# A Minibinder for a DUF4326 Domain-Containing Protein

A tryptophan, presenting its broad indole ring from a loop, was the most distinctive residue of this binding site. It belonged to a DUF4326 domain-containing protein from Pseudomonadota, and it shared a loop-rich surface with several arginines and nonpolar side chains.

Target sequence: MTPQRIVLSRRAGFDLQALSHALNGLPAQSVARPGRWGNPFTIDDVVAELGVDGAKAQAEAVARYSRWVRGELVMERAPPALEEIRAALAGRNLACWCKAGTPCHADTLIALANA

Starting sequence of the 70-residue, four-helix binder: DERERLEVILNIFGLNPETVTPEEFLAVIRENFGQEMAEKIAAAASQFGGEEYLLELIRRFADIFFNDEQ

The predicted pose of the binder on its target:
């Protein structure tokens, strides 16, 4: 079973765990903000810093996240350790608000947790 | 409706709407969002008791979680 992204929904009747199980038999874990697995590099901050549109800001926020968790970008808050990512997220589908086919830090976490 | 919205939150975090307790919900919040978030929500909800306390905890968290959507 290969862990996949799932798009979160606020619609009535949305059942993350049921959808995750139906997809590939794996449990799901939200990695959306404001949780510990959320991307601290927000789209709004990138827009404010660089003056780019939302799509470009999303891609940049995800790129920053990827560098941060790999130790290639340093900020005051330390990233989750690789062992923590593996222990918590391996073998789970990861859910976030990012639309299918767009950049998401969940892709980074799936790769690191299941490497 | 409001009940359905709260059930979506509980399902996202793997909690059973029929059995979840205030302590169980706050533990999930602490684990995923930190002690400060859990204390803030609990303090805001503390004016309610019994079943209303639990519902208020979930409602306040849902407002935060759905508002961020990142």

All structures here were predicted, and every verdict on binding was computed from them rather than measured.

In the starting model, binder helix 1 lay against target Leu8, Ala12, Phe14, Asp15 and Leu16, while helix 2 met target Gln29 and Pro34 to Arg36. Helix 4 and the tail reached target residues including Arg10, Arg33 and Trp97. Each variant carried mutations in the binder and was compared with its parent, the best design up to that point.

## Variant 1: p.Asn11His, p.Ile64Met, p.Asp68Leu

Against the target, these three mutations made for a far worse predicted binder. In the parent, Asn11 rested on target Asp15, Ile64 grazed target Pro34, and Asp68 formed a salt bridge with target Arg33. Leucine could not supply that charge pairing, but the variant could not be placed reliably on the target, leaving the cause open. The starting design was retained.

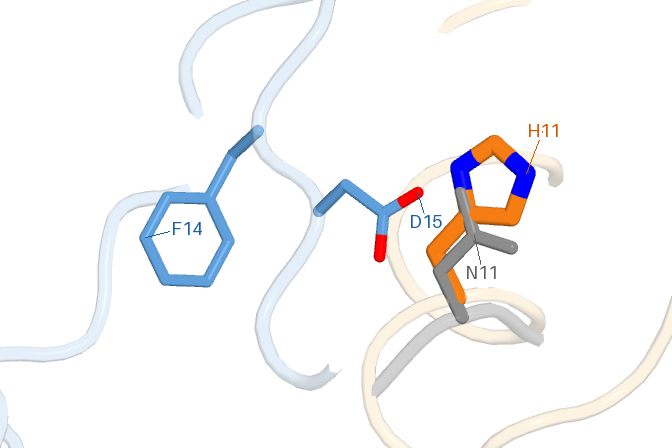
Binder p.Asn11His with target Phe14 and Asp15, the old side chain in gray, the new in orange and target residues in blue. Here and below, any dashes link polar atoms that lie close in one sampled model; the description keeps to bonds found in a majority of the models.

## Variant 2: p.Ala42Ile, p.Ala43Arg, p.Asp68Ser, p.Glu69Pro

With these four mutations, the binder was predicted to bind better. Binder Ser68 stayed against target Arg33 without the salt bridge. Pro69 gave up the glutamate's contacts with target Arg10 and Trp97, and its backbone hydrogen-bonded to Arg33. Binder Gln70 shifted its packing from target Arg33 to Trp97 and its backbone pairing to Ile43. Proline may have usefully restrained the tail, although the noncontacting positions 42 and 43 could also have contributed. This variant became the parent.

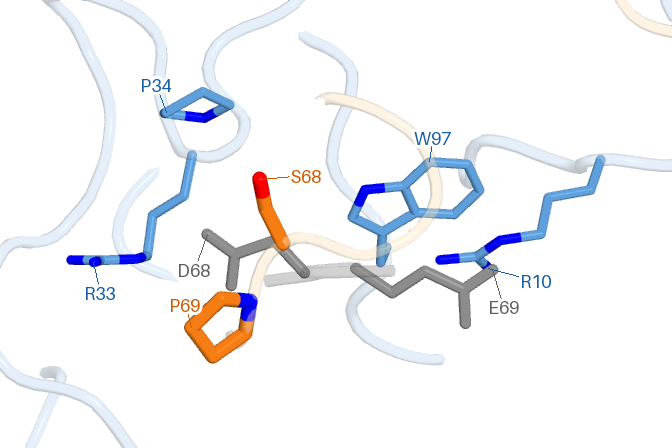
Binder p.Asp68Ser and p.Glu69Pro with target Arg10, Arg33, Pro34 and Trp97.

## Variant 3: p.Glu4Phe, p.Asn11Tyr

The modelled interface after p.Glu4Phe and p.Asn11Tyr was plausibly far less stable. Binder positions 4 and 11 still lay against target Ala12 and Asp15, respectively, so the contacts did not explain the decline. Bulky rings may have fitted poorly along this loop. Neither mutation was kept.

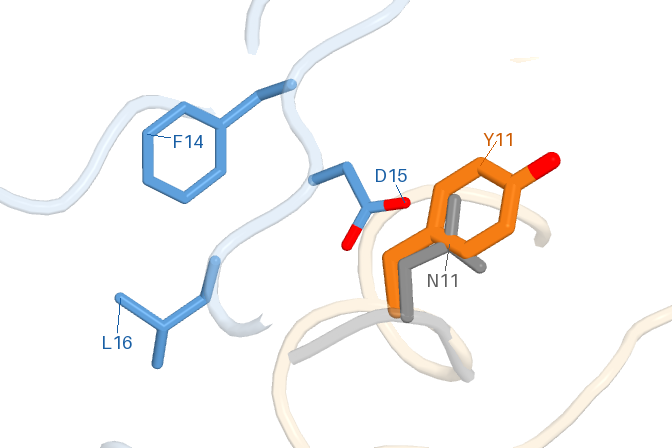
Binder p.Asn11Tyr with target Phe14, Asp15 and Leu16.

## Variant 4: p.Glu2Asp, p.Glu4Asp, p.Glu36Asp

Shortening these three glutamates made for an essentially unchanged binder in the prediction. Each aspartate preserved the negative charge. Binder Asp4 touched target Ala12 as the glutamate had, and positions 2 and 36 had no consistent target partner. The parent stood.

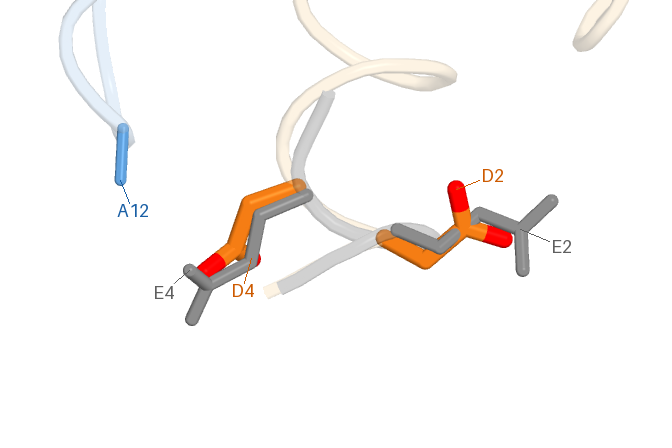
Binder p.Glu4Asp and p.Glu2Asp with target Ala12.

## Variant 5: p.Ser68Gly, p.Pro69Glu

Together, p.Ser68Gly and p.Pro69Glu were predicted to make the design bind far worse. Both parent residues had engaged target Arg33, whereas no dependable arrangement emerged for the variant. Glutamate had been accommodated at position 69 in the starting design, so the trouble may have been the flexibility of adding glycine while removing proline. The pair was discarded.

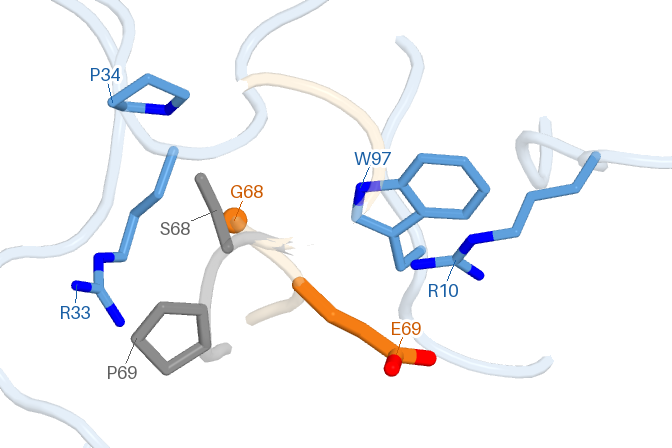
Binder p.Pro69Glu and p.Ser68Gly with target Arg10, Arg33, Pro34 and Trp97.

## Variant 6: p.Glu2Asp, p.Glu51Arg

After p.Glu2Asp and p.Glu51Arg, the computed interface was plausibly more stable. Neither position held a lasting target contact before or after, so any effect was presumably indirect. Reversing a charge on helix 4 might have eased repulsion within this acidic binder, but it was not tested alone. Both mutations were carried forward.

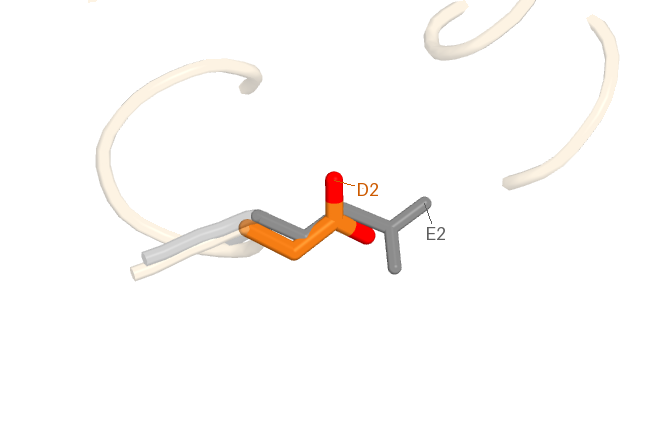
Binder p.Glu2Asp, with no target residue near enough to draw.

## Variant 7: p.Glu4Asp, p.Gly49Ser, p.Phe61Met

Against the target, this trio made for a better predicted binder. Binder position 4 remained on target Ala12, while positions 49 and 61 stayed out of regular contact. The unmutated binder Phe13 newly settled against target Ser30, perhaps through a small adjustment of the helical bundle. All three mutations entered the parent.

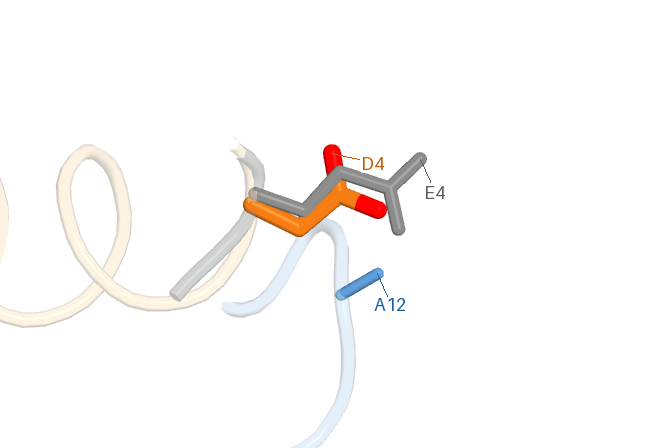
Binder p.Glu4Asp with target Ala12.

## Variant 8: p.Asn11Asp, p.Ser68Arg, p.Pro69Tyr

Carrying these mutations, the design was expected to bind far worse. The parent's Asn11 had touched target Asp15, its Ser68 target Arg33 and Pro34, and its Pro69 backbone target Arg33. Aspartate near Asp15 and arginine near Arg33 would both have brought like charges together. That explanation remained an inference, because the variant's placement was uncertain. The parent was kept.

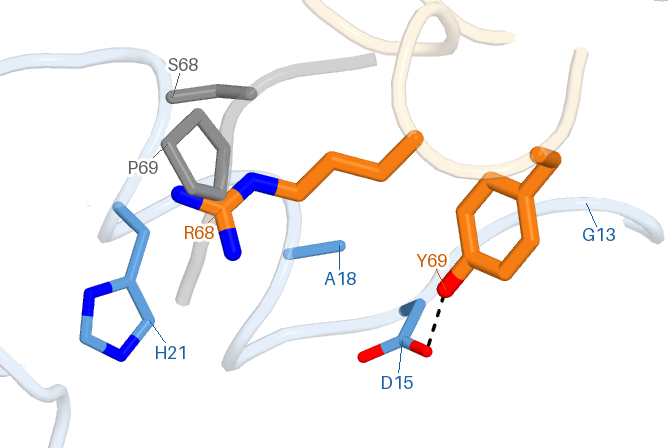
Binder p.Pro69Tyr and p.Ser68Arg with target Gly13, Asp15, Ala18 and His21, the parent superimposed on the variant.

## Variant 9: p.Leu6Met, p.Ile41Val

The predicted interface after p.Leu6Met and p.Ile41Val was plausibly as stable as before. Both mutations exchanged one nonpolar side chain for another, in helices 1 and 3, and neither position engaged the target persistently. The variant was not adopted.

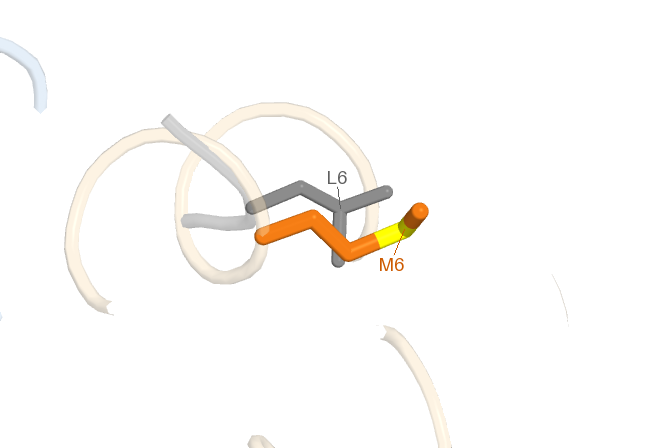
Binder p.Leu6Met, with no target residue within drawing distance.

## Variant 10: p.Leu6Met, p.Ile9Phe, p.Ile41Val, p.Gln47Gly

These four mutations made for a better binder, as modelled. None was in sustained contact with the target, and binder Ser68 even lost its packing against target Arg33, so the contacts offered no clear reason. Comparison with variant 9 pointed to Phe9 in helix 1, Gly47 in a loop, or both, possibly acting with the other two on the binder's fold. All four were carried forward.

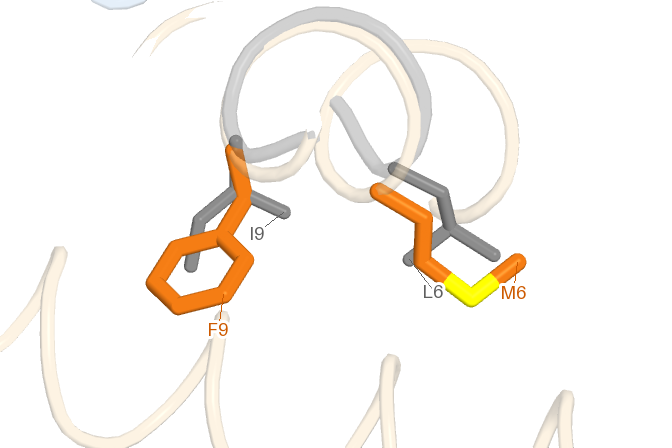
Binder p.Leu6Met and p.Ile9Phe, with no target residue close enough to appear.

## Variant 11: p.Ile12Val, p.Phe65Tyr, p.Phe66Tyr, p.Gln70Gly

Following these mutations, the modelled interface was plausibly much less stable. The shorter binder Val12 kept target Leu16 and Gln17 but lost Leu8 and Phe14. Binder Phe65 had nestled among target Leu8, Ala32 and Trp97, whereas Tyr65 hydrogen-bonded to Ser30 instead. Tyr66 preserved the old contacts, but Gly70 lost the glutamine's hydrogen bonds to target Arg33 and Ile43. Reduced nonpolar burial and a loosened tail probably outweighed the new bond. The parent remained.

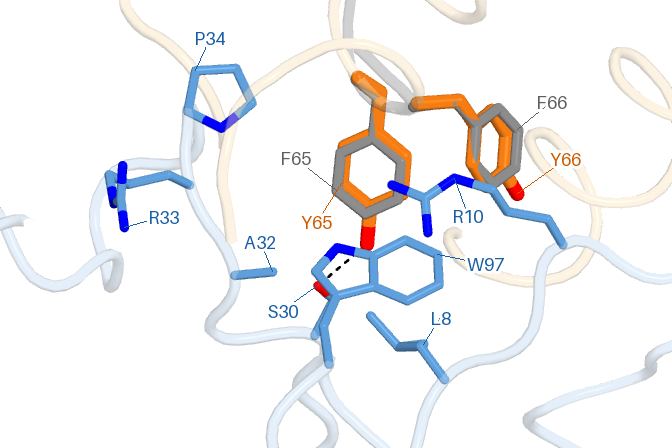
Binder p.Phe65Tyr and p.Phe66Tyr with target residues including Leu8, Arg10, Ser30, Ala32 and Trp97.

## Variant 12: p.Asn11Asp, p.Phe33Arg

With p.Asn11Asp and p.Phe33Arg, the design was computed to bind far worse. Binder Phe33 in helix 2 had covered target Pro34 and Gly35, a surface likely better suited to a flat ring than to a charged group. Binder Asp11 again risked repelling target Asp15. No trustworthy complex was obtained to distinguish these explanations, and both mutations were dropped.

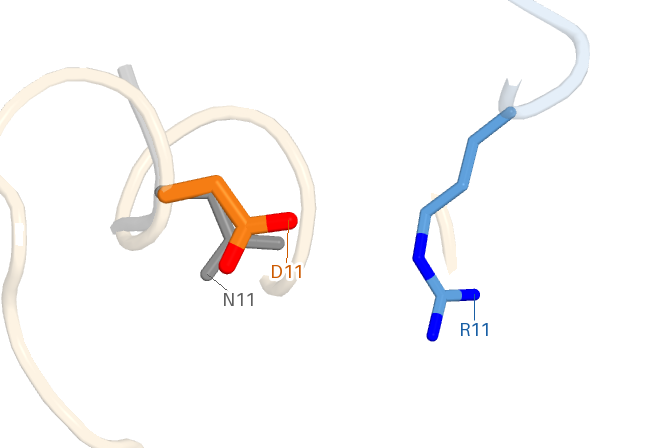
Binder p.Asn11Asp with target Arg11, the parent superimposed on the variant.

## Variant 13: p.Asn11Leu, p.Phe13Met, p.Glu31Asp, p.Phe66Val

Against the target, this set made for a worse predicted binder. Binder Leu11 still touched target Asp15, but Met13 only brushed target Ser30, and Asp31 lost the salt bridge that the parent's longer Glu31 made with target Arg36. Binder Val66 held target Arg10 but no longer reached Trp97. Elsewhere, binder Ile12 lost its backbone bond to target Gln17, while Ser68 regained target Arg33. The smaller side chains may have covered the site less fully. The set was rejected.

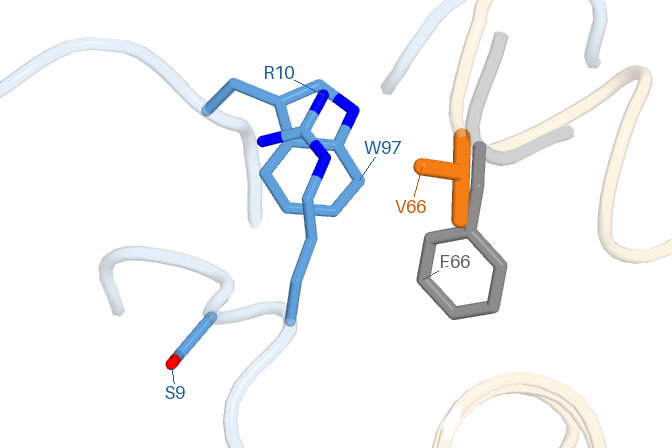
Binder p.Phe66Val with target Ser9, Arg10 and Trp97.

## Variant 14: p.Val8Ile, p.Phe33Leu, p.Pro69Tyr, p.Gln70Tyr

The computed interface after these mutations was plausibly far less stable. Binder Ile8 kept target Phe14 but lost Ala12, and binder Leu33 kept target Gly35 but lost Pro34. Tyr69 preserved the backbone bond to target Arg33, while Tyr70 merely leaned on target Ile43 in place of the glutamine's network. Binder Ile12 and Ser68 also left target Phe14 and Pro34, respectively. New hydrogen bonds from binder Asn11 to target Asp15, Leu16 and Gln17 apparently could not compensate. The parent was retained.

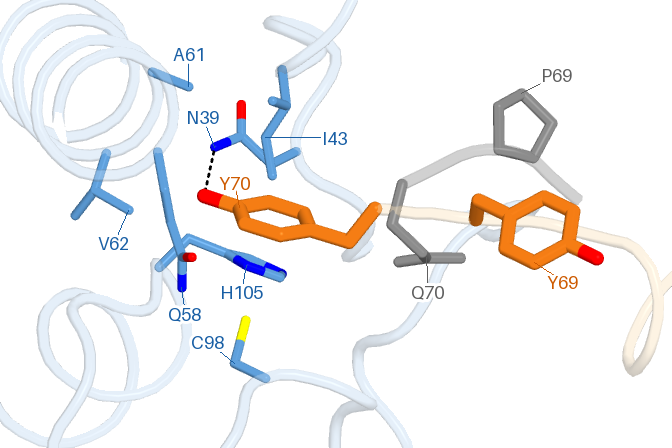
Binder p.Gln70Tyr and p.Pro69Tyr with target residues including Asn39, Ile43 and Cys98.

## Variant 15: p.Ser68Gly, p.Gln70Glu

The pair p.Ser68Gly and p.Gln70Glu was predicted to make the design bind worse. Binder Gly68 lost the serine's contact with target Pro34. Glu70 only skimmed target Arg33, Ile43 and Trp97, which the glutamine had held through hydrogen bonds and packing. Despite the nearby arginine, an acid may have been a poor substitute for an amide able to donate a hydrogen bond to the target backbone. Neither mutation was kept.

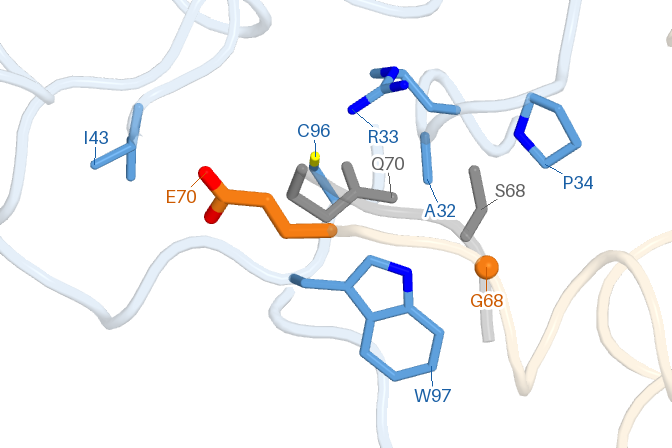
Binder p.Gln70Glu and p.Ser68Gly with target residues including Arg33, Pro34, Ile43 and Trp97.

## Variant 16: p.Val8Gln, p.Ala27Gln

In the prediction, p.Val8Gln and p.Ala27Gln made for a much worse binder. Binder Gln8 traded the valine's packing against target Ala12 and Phe14 for a hydrogen bond to the backbone of target Arg11. Binder Ile12 also lost Phe14, although Asn11 gained bonds to target Asp15 and Leu16. Position 27 had no steady partner, making lost nonpolar contact around position 8 the likelier, though unproven, cause. The parent stood.

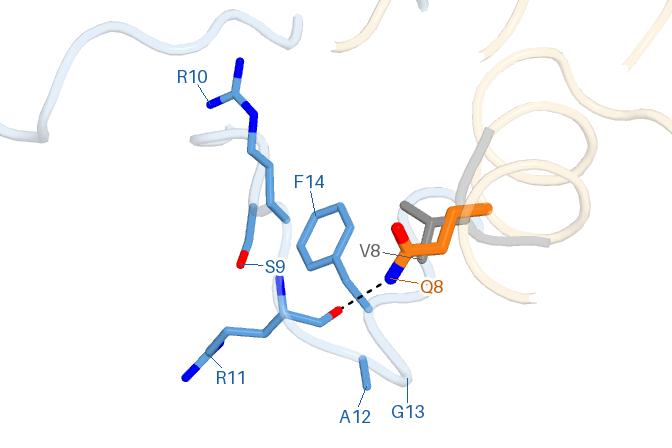
Binder p.Val8Gln with the target loop from Ser9 to Phe14.

## Variant 17: p.Asp4Asn, p.Phe65Ser, p.Phe66Gly

After these three mutations, the predicted interface was plausibly far less stable. The parent's Asp4 had touched target Ala12, and Phe65 and Phe66 together had covered target Leu8, Arg10, Ala32 and Trp97. Removing both rings probably stripped away much of that packing, though the binding geometry was too uncertain to show it. The variant was set aside.

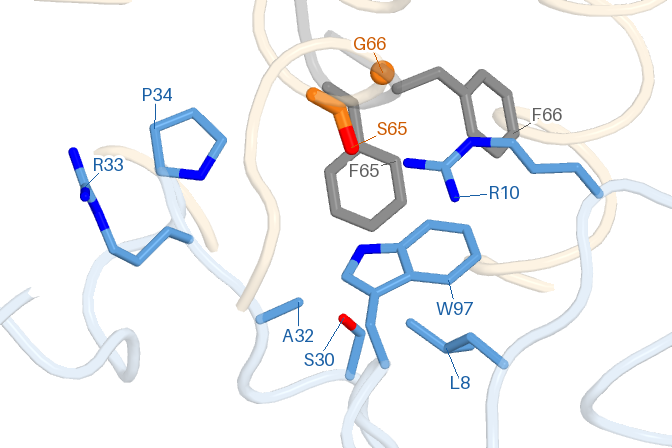
Binder p.Phe65Ser and p.Phe66Gly with target residues including Leu8, Arg10, Ala32 and Trp97.

## Variant 18: p.Asp4Trp, p.Val8Ile, p.Phe65Trp, p.Ser68Met

With these four enlargements, the design was expected to bind far worse. In the parent, Asp4 and Val8 had met target Ala12, Phe65 had fitted beside target Trp97, and Ser68 had touched target Pro34. Crowding was a reasonable guess, but the variant found no well-defined position on the target. None of the mutations was retained.

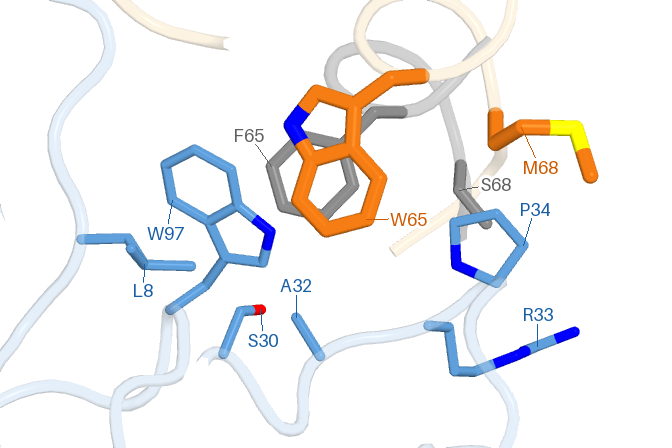
Binder p.Phe65Trp and p.Ser68Met with target residues including Leu8, Ala32, Pro34 and Trp97.

## The resulting design

Variant 10 was the best overall and was predicted to bind far better than the starting design. It combined the mutations of variants 2, 6, 7 and 10, and its interface was modelled with confidence.

Final sequence: DDRDRMEVFLNIFGLNPETVTPEEFLAVIRENFGQEMAEKVIRAASGFSGREYLLELIRRMADIFFNSPQ

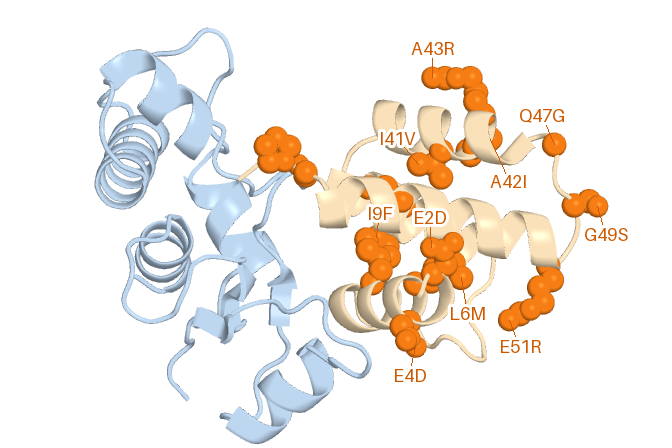
The whole final complex, with the target in pale blue, the binder in pale orange and side chains differing from the start as orange spheres.

## What the target wanted from a binder

The predictions favored closely fitted nonpolar side chains: binder Val8 and Ile12 around target Phe14, Phe33 over target Pro34 and Gly35, Phe13 at target Ser30, and Phe65 and Phe66 against target Trp97. Polar support came from binder Asn11 beside target Asp15, Glu31 paired with target Arg36, and the never-mutated Asn32 bonded to target Gln29 and Arg36. Either acid served at binder position 4. The favored tail combined a small Ser68, a rigid Pro69 and a Gln70 that engaged the target backbone at Arg33 and Ile43.

Because mutations came in groups, individual preferences remained inferences. The predictions disfavored sets that resized the nonpolar anchors or made them polar, replaced binder Asn11 or Gln70, put glycine in the tail, or placed like charges near target Asp15 and Arg33. They favored preserving the anchors while adjusting the tail and positions outside the interface.